The target was a PqqD family protein from Deinococcus.

Target sequence: MWEAHPEVLVTDLGDELVLMHTGSSQMFQLNGSGRVVWQALPATTRQIASTLTGAFEVEDSQAERDADTLLADLEAKNLIQRR

Starting minibinder sequence: HMSKKDKKIAKEIEKLIEKLIKMAEAIMGSPQGAIQYIVFKLILKKFKKADEEILKRLIKLLEKMKPLVGEDIKKVIEKVIELMKKLL

The predicted pose of the binder on its target:
């Protein structure tokens, strides 16, 4: 189960989010599928893939690959963690 | 509709945000400068079409950015926040 890192502050500007990791003093911007993934947290990889399928009319296998890629990127940036 | 005073304040805010964009552009060789540039451009875009709720969210974002940026950029951010609050 993935969850937002507790040190991340979020500013919701509608179609875009600005994320600020206070521990690392870094900022990030999310839109499109990245924003949709973020807003589904806390969630499993499967739940996130299901959310992407519903939001973007992509096939299940593509949604799983997109979820894996997005989650790996967010984890590498210290924006999400395993619960 | 905005008053004549409010239109002057809004133009000064835009000018200061454009200054922030240029300051971030000057340090774009770092990851910090690149993301600051993107965020300041987003703030300008949102400010130009902001209602009261978006304006409050922009002020909150700028407040959170202050400890994350260099001192020169922080001082300009503080002025932007001051002026944005006058529009509320």
């Amino acid at each position: 189960m993935w969850e937002a890192h507790p040190e991340v502050l979020v500013t919701d500007l509608g179609d875009e989010l600005v994320l600020m990791h206070t521990g690392s003093s870094q900022m990030f911007q999310l839109n499109g599928s990245g924003r949709v993934v973020w807003q589904a947290l806390p969630a499993t990889t499967r739940q996130i893939a299901s959310t992407l399928t519903g939001a973007f009319e992509v096939e299940d296998s593509q949604a799983e690959r997109d979820a894996d890629t997005l989650l790996a990127d967010l984890e590498a940036k210290n924006l999400i963690q395993r619960r | 509709h905005m008053s004549k005073k409010d239109k002057k304040i809004a133009k000064e805010i835009e000018k200061l945000i454009e200054k922030l964009i240029k300051m971030a552009e000057a340090i774009m060789g770092s990851p910090q400068g690149a993301i600051q540039y993107i965020v300041f451009k987003l703030i300008l875009k949102k400010f130009k079409k902001a209602d009261e709720e978006i304006l409050k969210r922009l002020i909150k974002l700028l407040e959170k950015m202050k400890p994350l940026v260099g001192e020169d950029i922080k001082k300009v951010i503080e002025k932007v926040i001051e002026l944005m609050k006058k529009l509320l």

All structures and binding effects here were computed rather than measured, and they may be mistaken.

The first candidate carried M65R on the binder, and predicted binding fell far below that of the starting design. M65, in helix 3, had packed against the target's M27, whereas the arginine variant could not be placed reliably. A charged group was probably a poor match for this nonpolar contact.

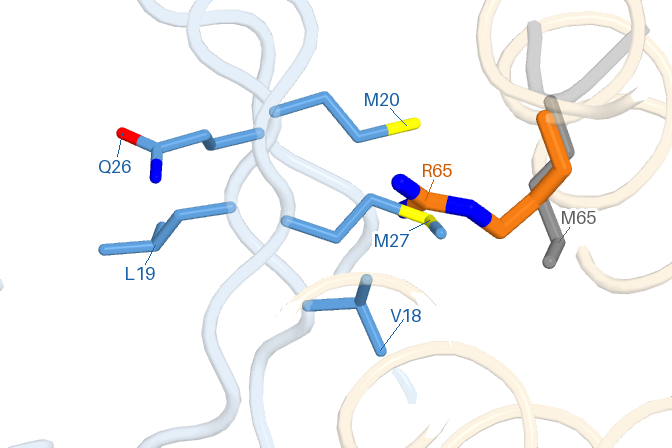
M65R laid onto the earlier design's pose, with the old side chain gray, the new one orange and target residues, including V18, M20 and M27, blue. In every panel, a dashed line is a polar contact in that particular model; the description keeps to bonds found in a majority of the models.

With L58Y, the binder's modelled association with the target deteriorated sharply. L58 in helix 3 had rested on the target's L13, and no dependable binding arrangement emerged with tyrosine. The larger, polar-tipped ring may not have fitted, and the starting design stayed in place.

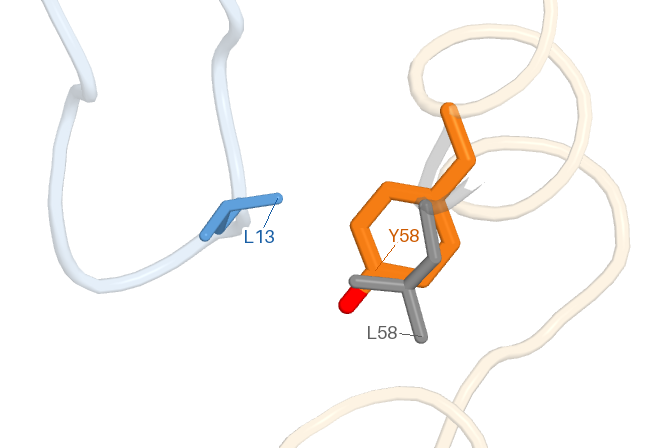
L58Y on the binder, beside target L13.

The K64R candidate was predicted to bind more strongly than the starting design. Arginine kept this helix 3 position's packing on target L9 and M20, and added hydrogen bonds to target T11 and the backbone of V10. Its broad, flat end group plausibly suited this stretch of strand. This became the best design so far.

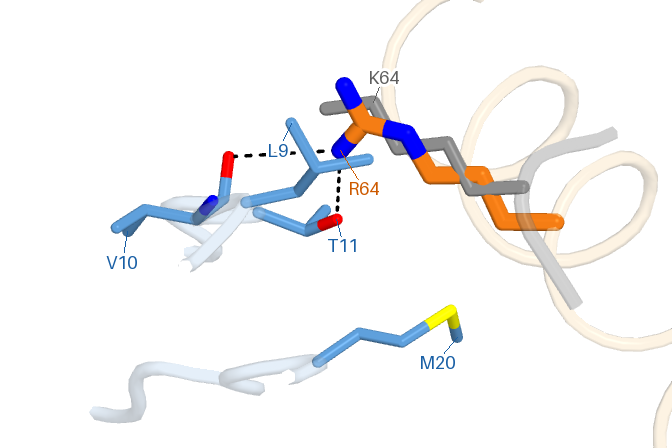
K64R on the binder, with target L9, V10, T11 and M20.

L42P was tried next, and binding dropped steeply in the model. L42 in helix 2 had packed against target L13 and E16; with proline, the binder had no convincing position on the target. Proline lacks the backbone hydrogen bond donor that a helix relies on, so it may have disturbed the helix as well as removing leucine's packing.

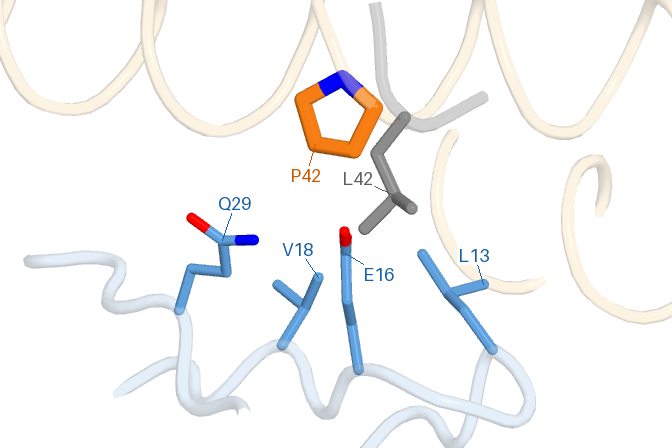
L42P on the binder, with target L13, E16, V18 and Q29.

The predicted effect of L42N on binding was strongly negative. Leucine's contacts with target L13 and E16 again gave way to an uncertain complex. Asparagine is shorter and polar, which suggested that the position needed a nonpolar side chain and not merely an ordinary backbone.

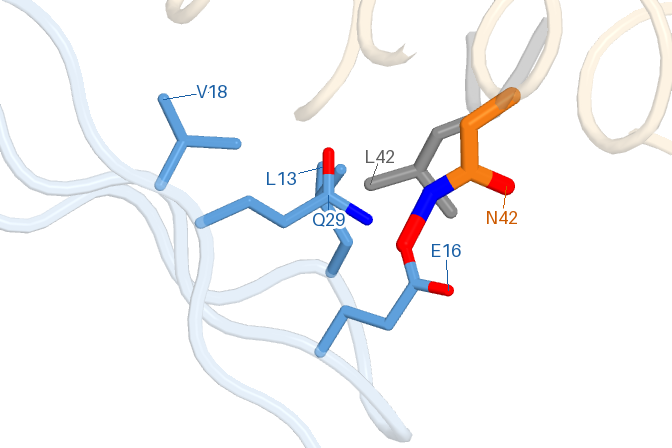
L42N on the binder, with target L13, E16, V18 and Q29.

The Q36M candidate was predicted to bind about as well as the best design so far. Both glutamine and methionine at this helix 2 position only grazed target M27, so the added hydrophobicity apparently had little to act on. The replacement was not kept.

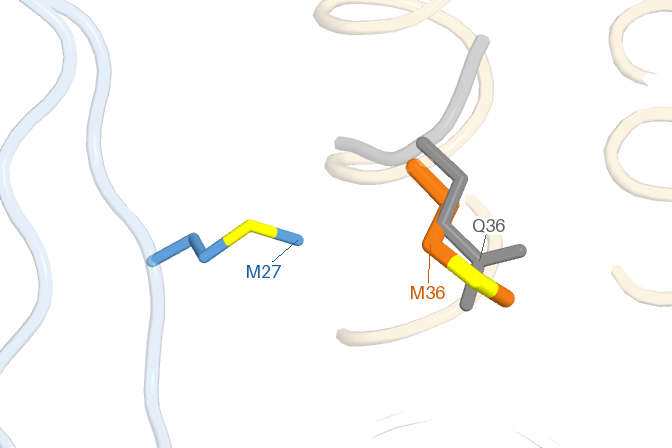
Q36M on the binder, near target M27.

L61I on the binder sent predicted binding far down. L61 in helix 3 had packed on target T11 and V18. Isoleucine kept both and reached target L13, but the binder's L68 lost its contact with target M20. Branching next to the backbone may have shifted how the helix sat, although the contacts alone hardly explained so large a fall.

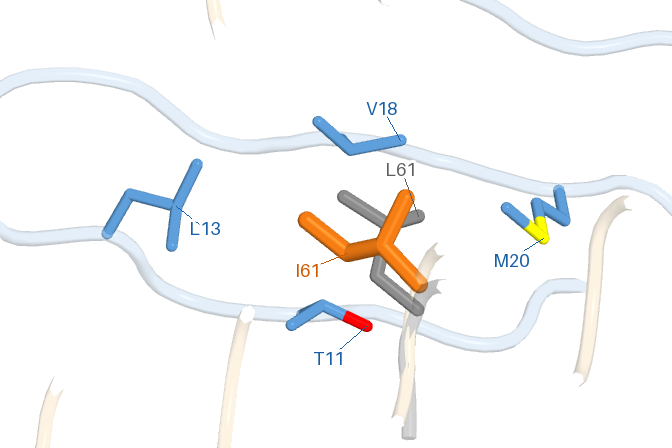
L61I on the binder, with target T11, L13, V18 and M20.

With L42H, the computed association became much poorer. No trustworthy arrangement replaced the one in which leucine lay against target L13 and E16. A rigid, polar ring seemed no better able than proline or asparagine to supply leucine's packing, and L42 was retained.

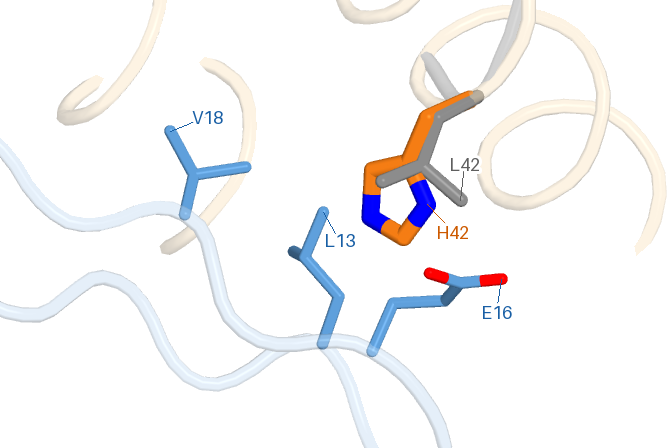
L42H laid onto the earlier design's pose, with target L13, E16 and V18.

The R64L candidate was expected to bind about as strongly as the best design so far. Leucine kept the packing on target M20 but gave up the L9 contact and the hydrogen bonds to V10 and T11. Those bonds therefore appeared dispensable, perhaps because a nonpolar side chain against methionine compensated. R64 was carried forward.

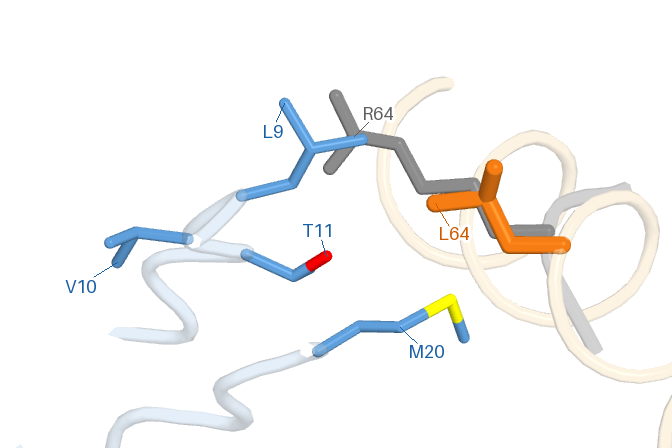
R64L on the binder, with target L9, V10, T11 and M20.

When L61K was tried, modelled binding dropped heavily. Leucine had covered target T11 and V18, and the lysine variant found no well-defined way to dock. The likely cause was the cost of burying a charge against a largely nonpolar strand surface.

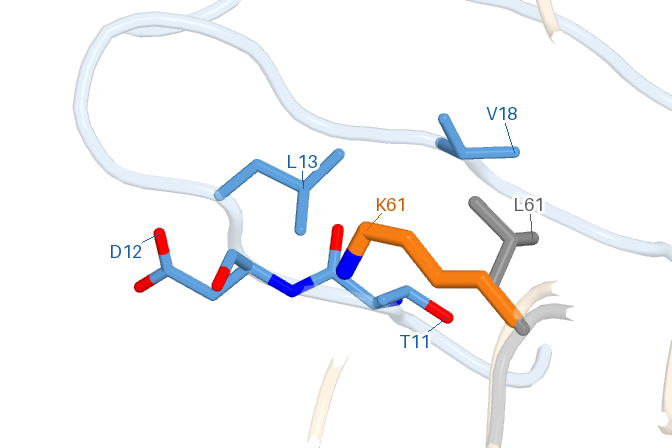
L61K laid onto the earlier design's pose, with target T11, D12, L13 and V18.

The effect of K46Y on predicted binding was positive. K46 in helix 2 had packed on target L13, hydrogen bonded to its backbone and formed a salt bridge with target D15. Tyrosine instead lay against target L13 and E16 and hydrogen bonded to E16, while the binder's L42 and L58 lost contact with L13. An uncharged side chain may have suited this loop better, despite the loop's acidic residues. K46Y joined K64R in the best design so far.

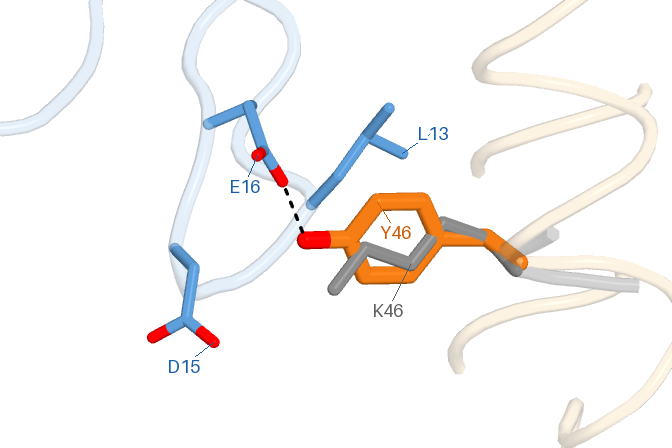
K46Y on the binder, with target L13, D15 and E16.

The R64K candidate, which restored the starting residue, was predicted to bind worse. Lysine still packed on target L9 and M20 but lacked the hydrogen bond to T11. Since leucine had been tolerated, lysine possibly fell short by bringing a charge to this patch without hydrogen bonds to offset it. Arginine stayed.

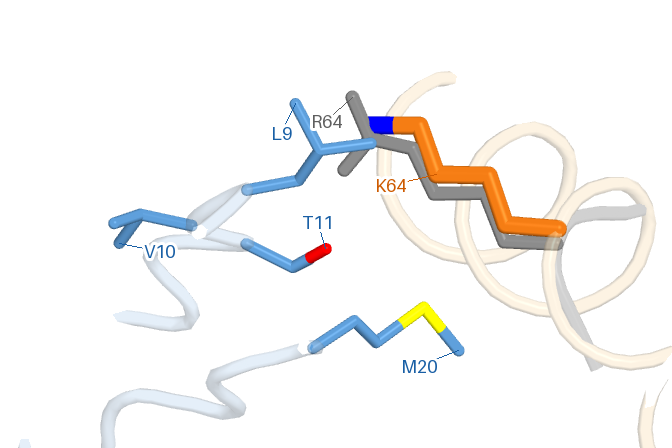
R64K on the binder, with target L9, V10, T11 and M20.

I35G on the binder raised predicted binding. I35 in helix 2 had packed against target M27 and F28, whereas glycine scarcely reached M27. Nearby, however, the binder's P31 gained packing on target Q26, and its Q32 gained packing on target S25 and a hydrogen bond to the S24 backbone. Removing bulk probably let the start of the helix settle closer, outweighing glycine's usual cost in a helix. This candidate became the best design so far.

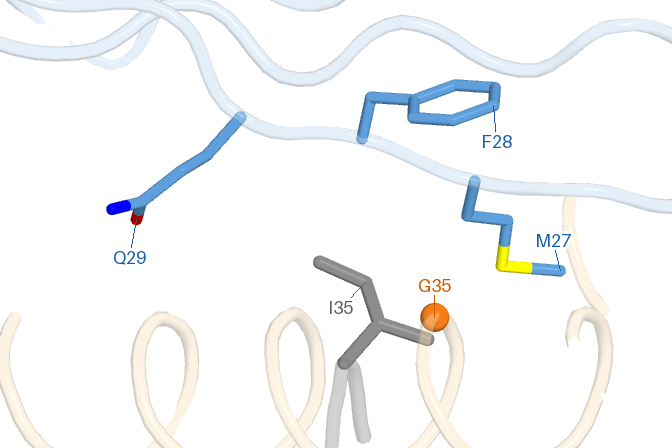
I35G on the binder, with target M27, F28 and Q29.

R57K was tried, and binding held steady in the model. At this helix 3 position, lysine made the same hydrogen bond as arginine, to the backbone of target D12. Either long donor seemed adequate, and R57 was left in place.

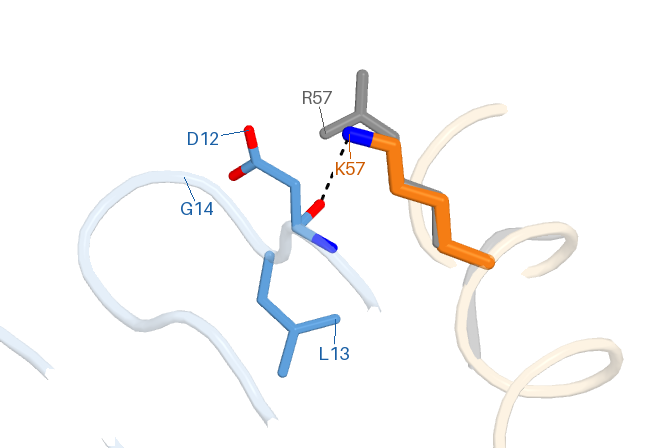
R57K on the binder, with target D12, L13 and G14.

The computed effect of Y46V was neutral. Valine lost tyrosine's contacts with target E16 and only brushed L13, but the binder's L42 and L58 regained their packing on L13. The ring thus seemed optional when neighbouring leucines could cover that residue. Y46 was kept.

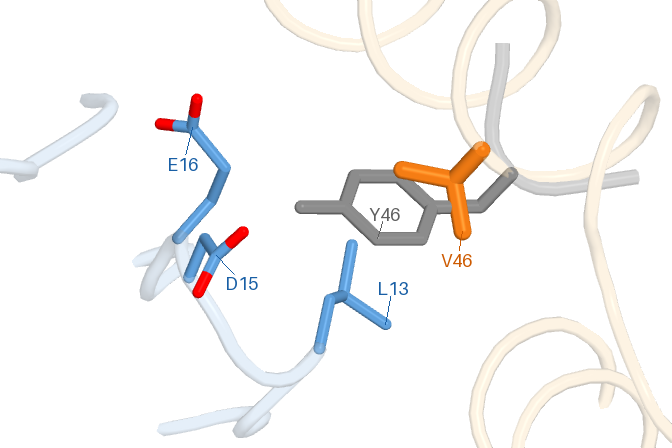
Y46V on the binder, with target L13, D15 and E16.

The L61M candidate bound about as well as the best design so far, according to the prediction. Methionine kept leucine's contacts with target T11, V18 and M20 and added L13. The binder's M65 gained packing on target M20, while its R64 lost the hydrogen bond to T11. A flexible, nonpolar chain apparently fitted where isoleucine and lysine had not, but the replacement was not adopted.

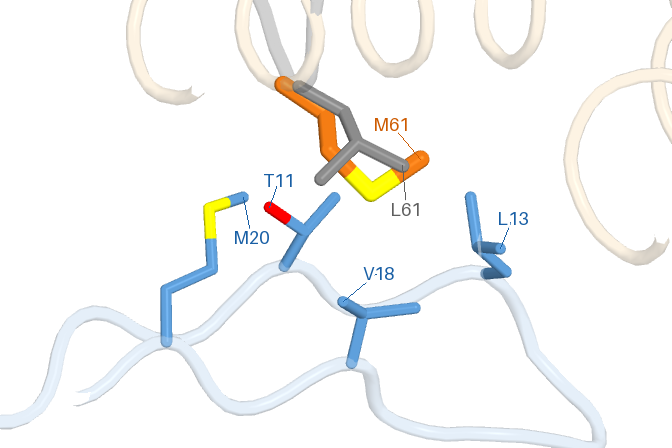
L61M on the binder, with target T11, L13, V18 and M20.

Q32P on the binder lowered predicted binding. Q32, early in helix 2, had hydrogen bonded to the backbone of target S24 and packed on S25 and Q26. Proline made only glancing contact with S25, presumably because it had neither the reach nor a hydrogen bond donor. Glutamine was retained.

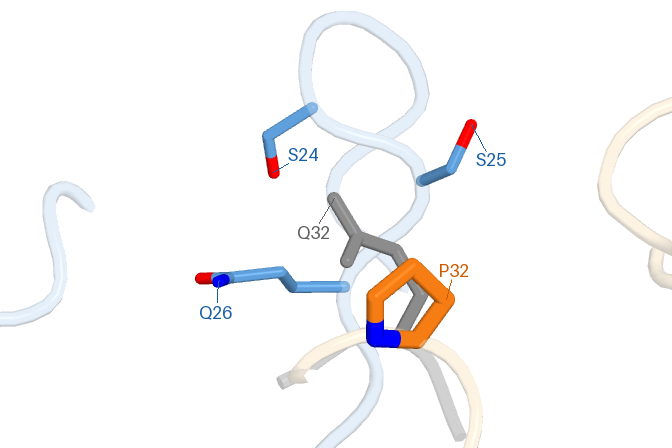
Q32P on the binder, with target S24, S25 and Q26.

The best design overall combined I35G, K46Y and K64R. It ranked far above the start in predicted binding, and its interface was modelled with confidence.

Final sequence: HMSKKDKKIAKEIEKLIEKLIKMAEAIMGSPQGAGQYIVFKLILKYFKKADEEILKRLIKLLERMKPLVGEDIKKVIEKVIELMKKLL

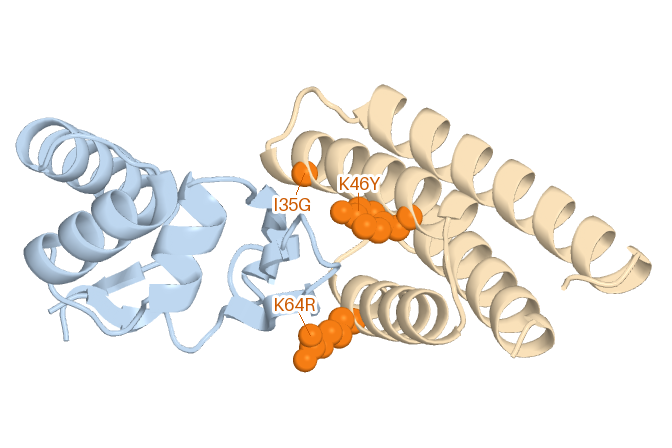
The whole final complex, with the target pale blue, the binder pale orange and the positions changed from the start shown as orange spheres.

The predictions favored a binder that laid nonpolar side chains from helices 2 and 3 across the target's strands. Binder V39, L61, M65 and L68 together covered target V18, M20 and M27, while binder L42 lay against target E16 and Q29. Position 61 accepted leucine or methionine, and nothing tried matched leucine at 42 and 58 or methionine at 65.

Around that core, the predictions favored arginine or leucine over lysine at binder position 64, tyrosine or valine at 46, and either arginine or lysine at 57 to reach the target's D12 backbone. They also preferred glycine to isoleucine at 35, with glutamine at 32 to meet the target from S24 to Q26. The replacements to avoid were those that put a positive charge at binder position 61 or 65, isoleucine at 61, a polar residue at 42, a bulky ring at 58, or proline at 32 or 42.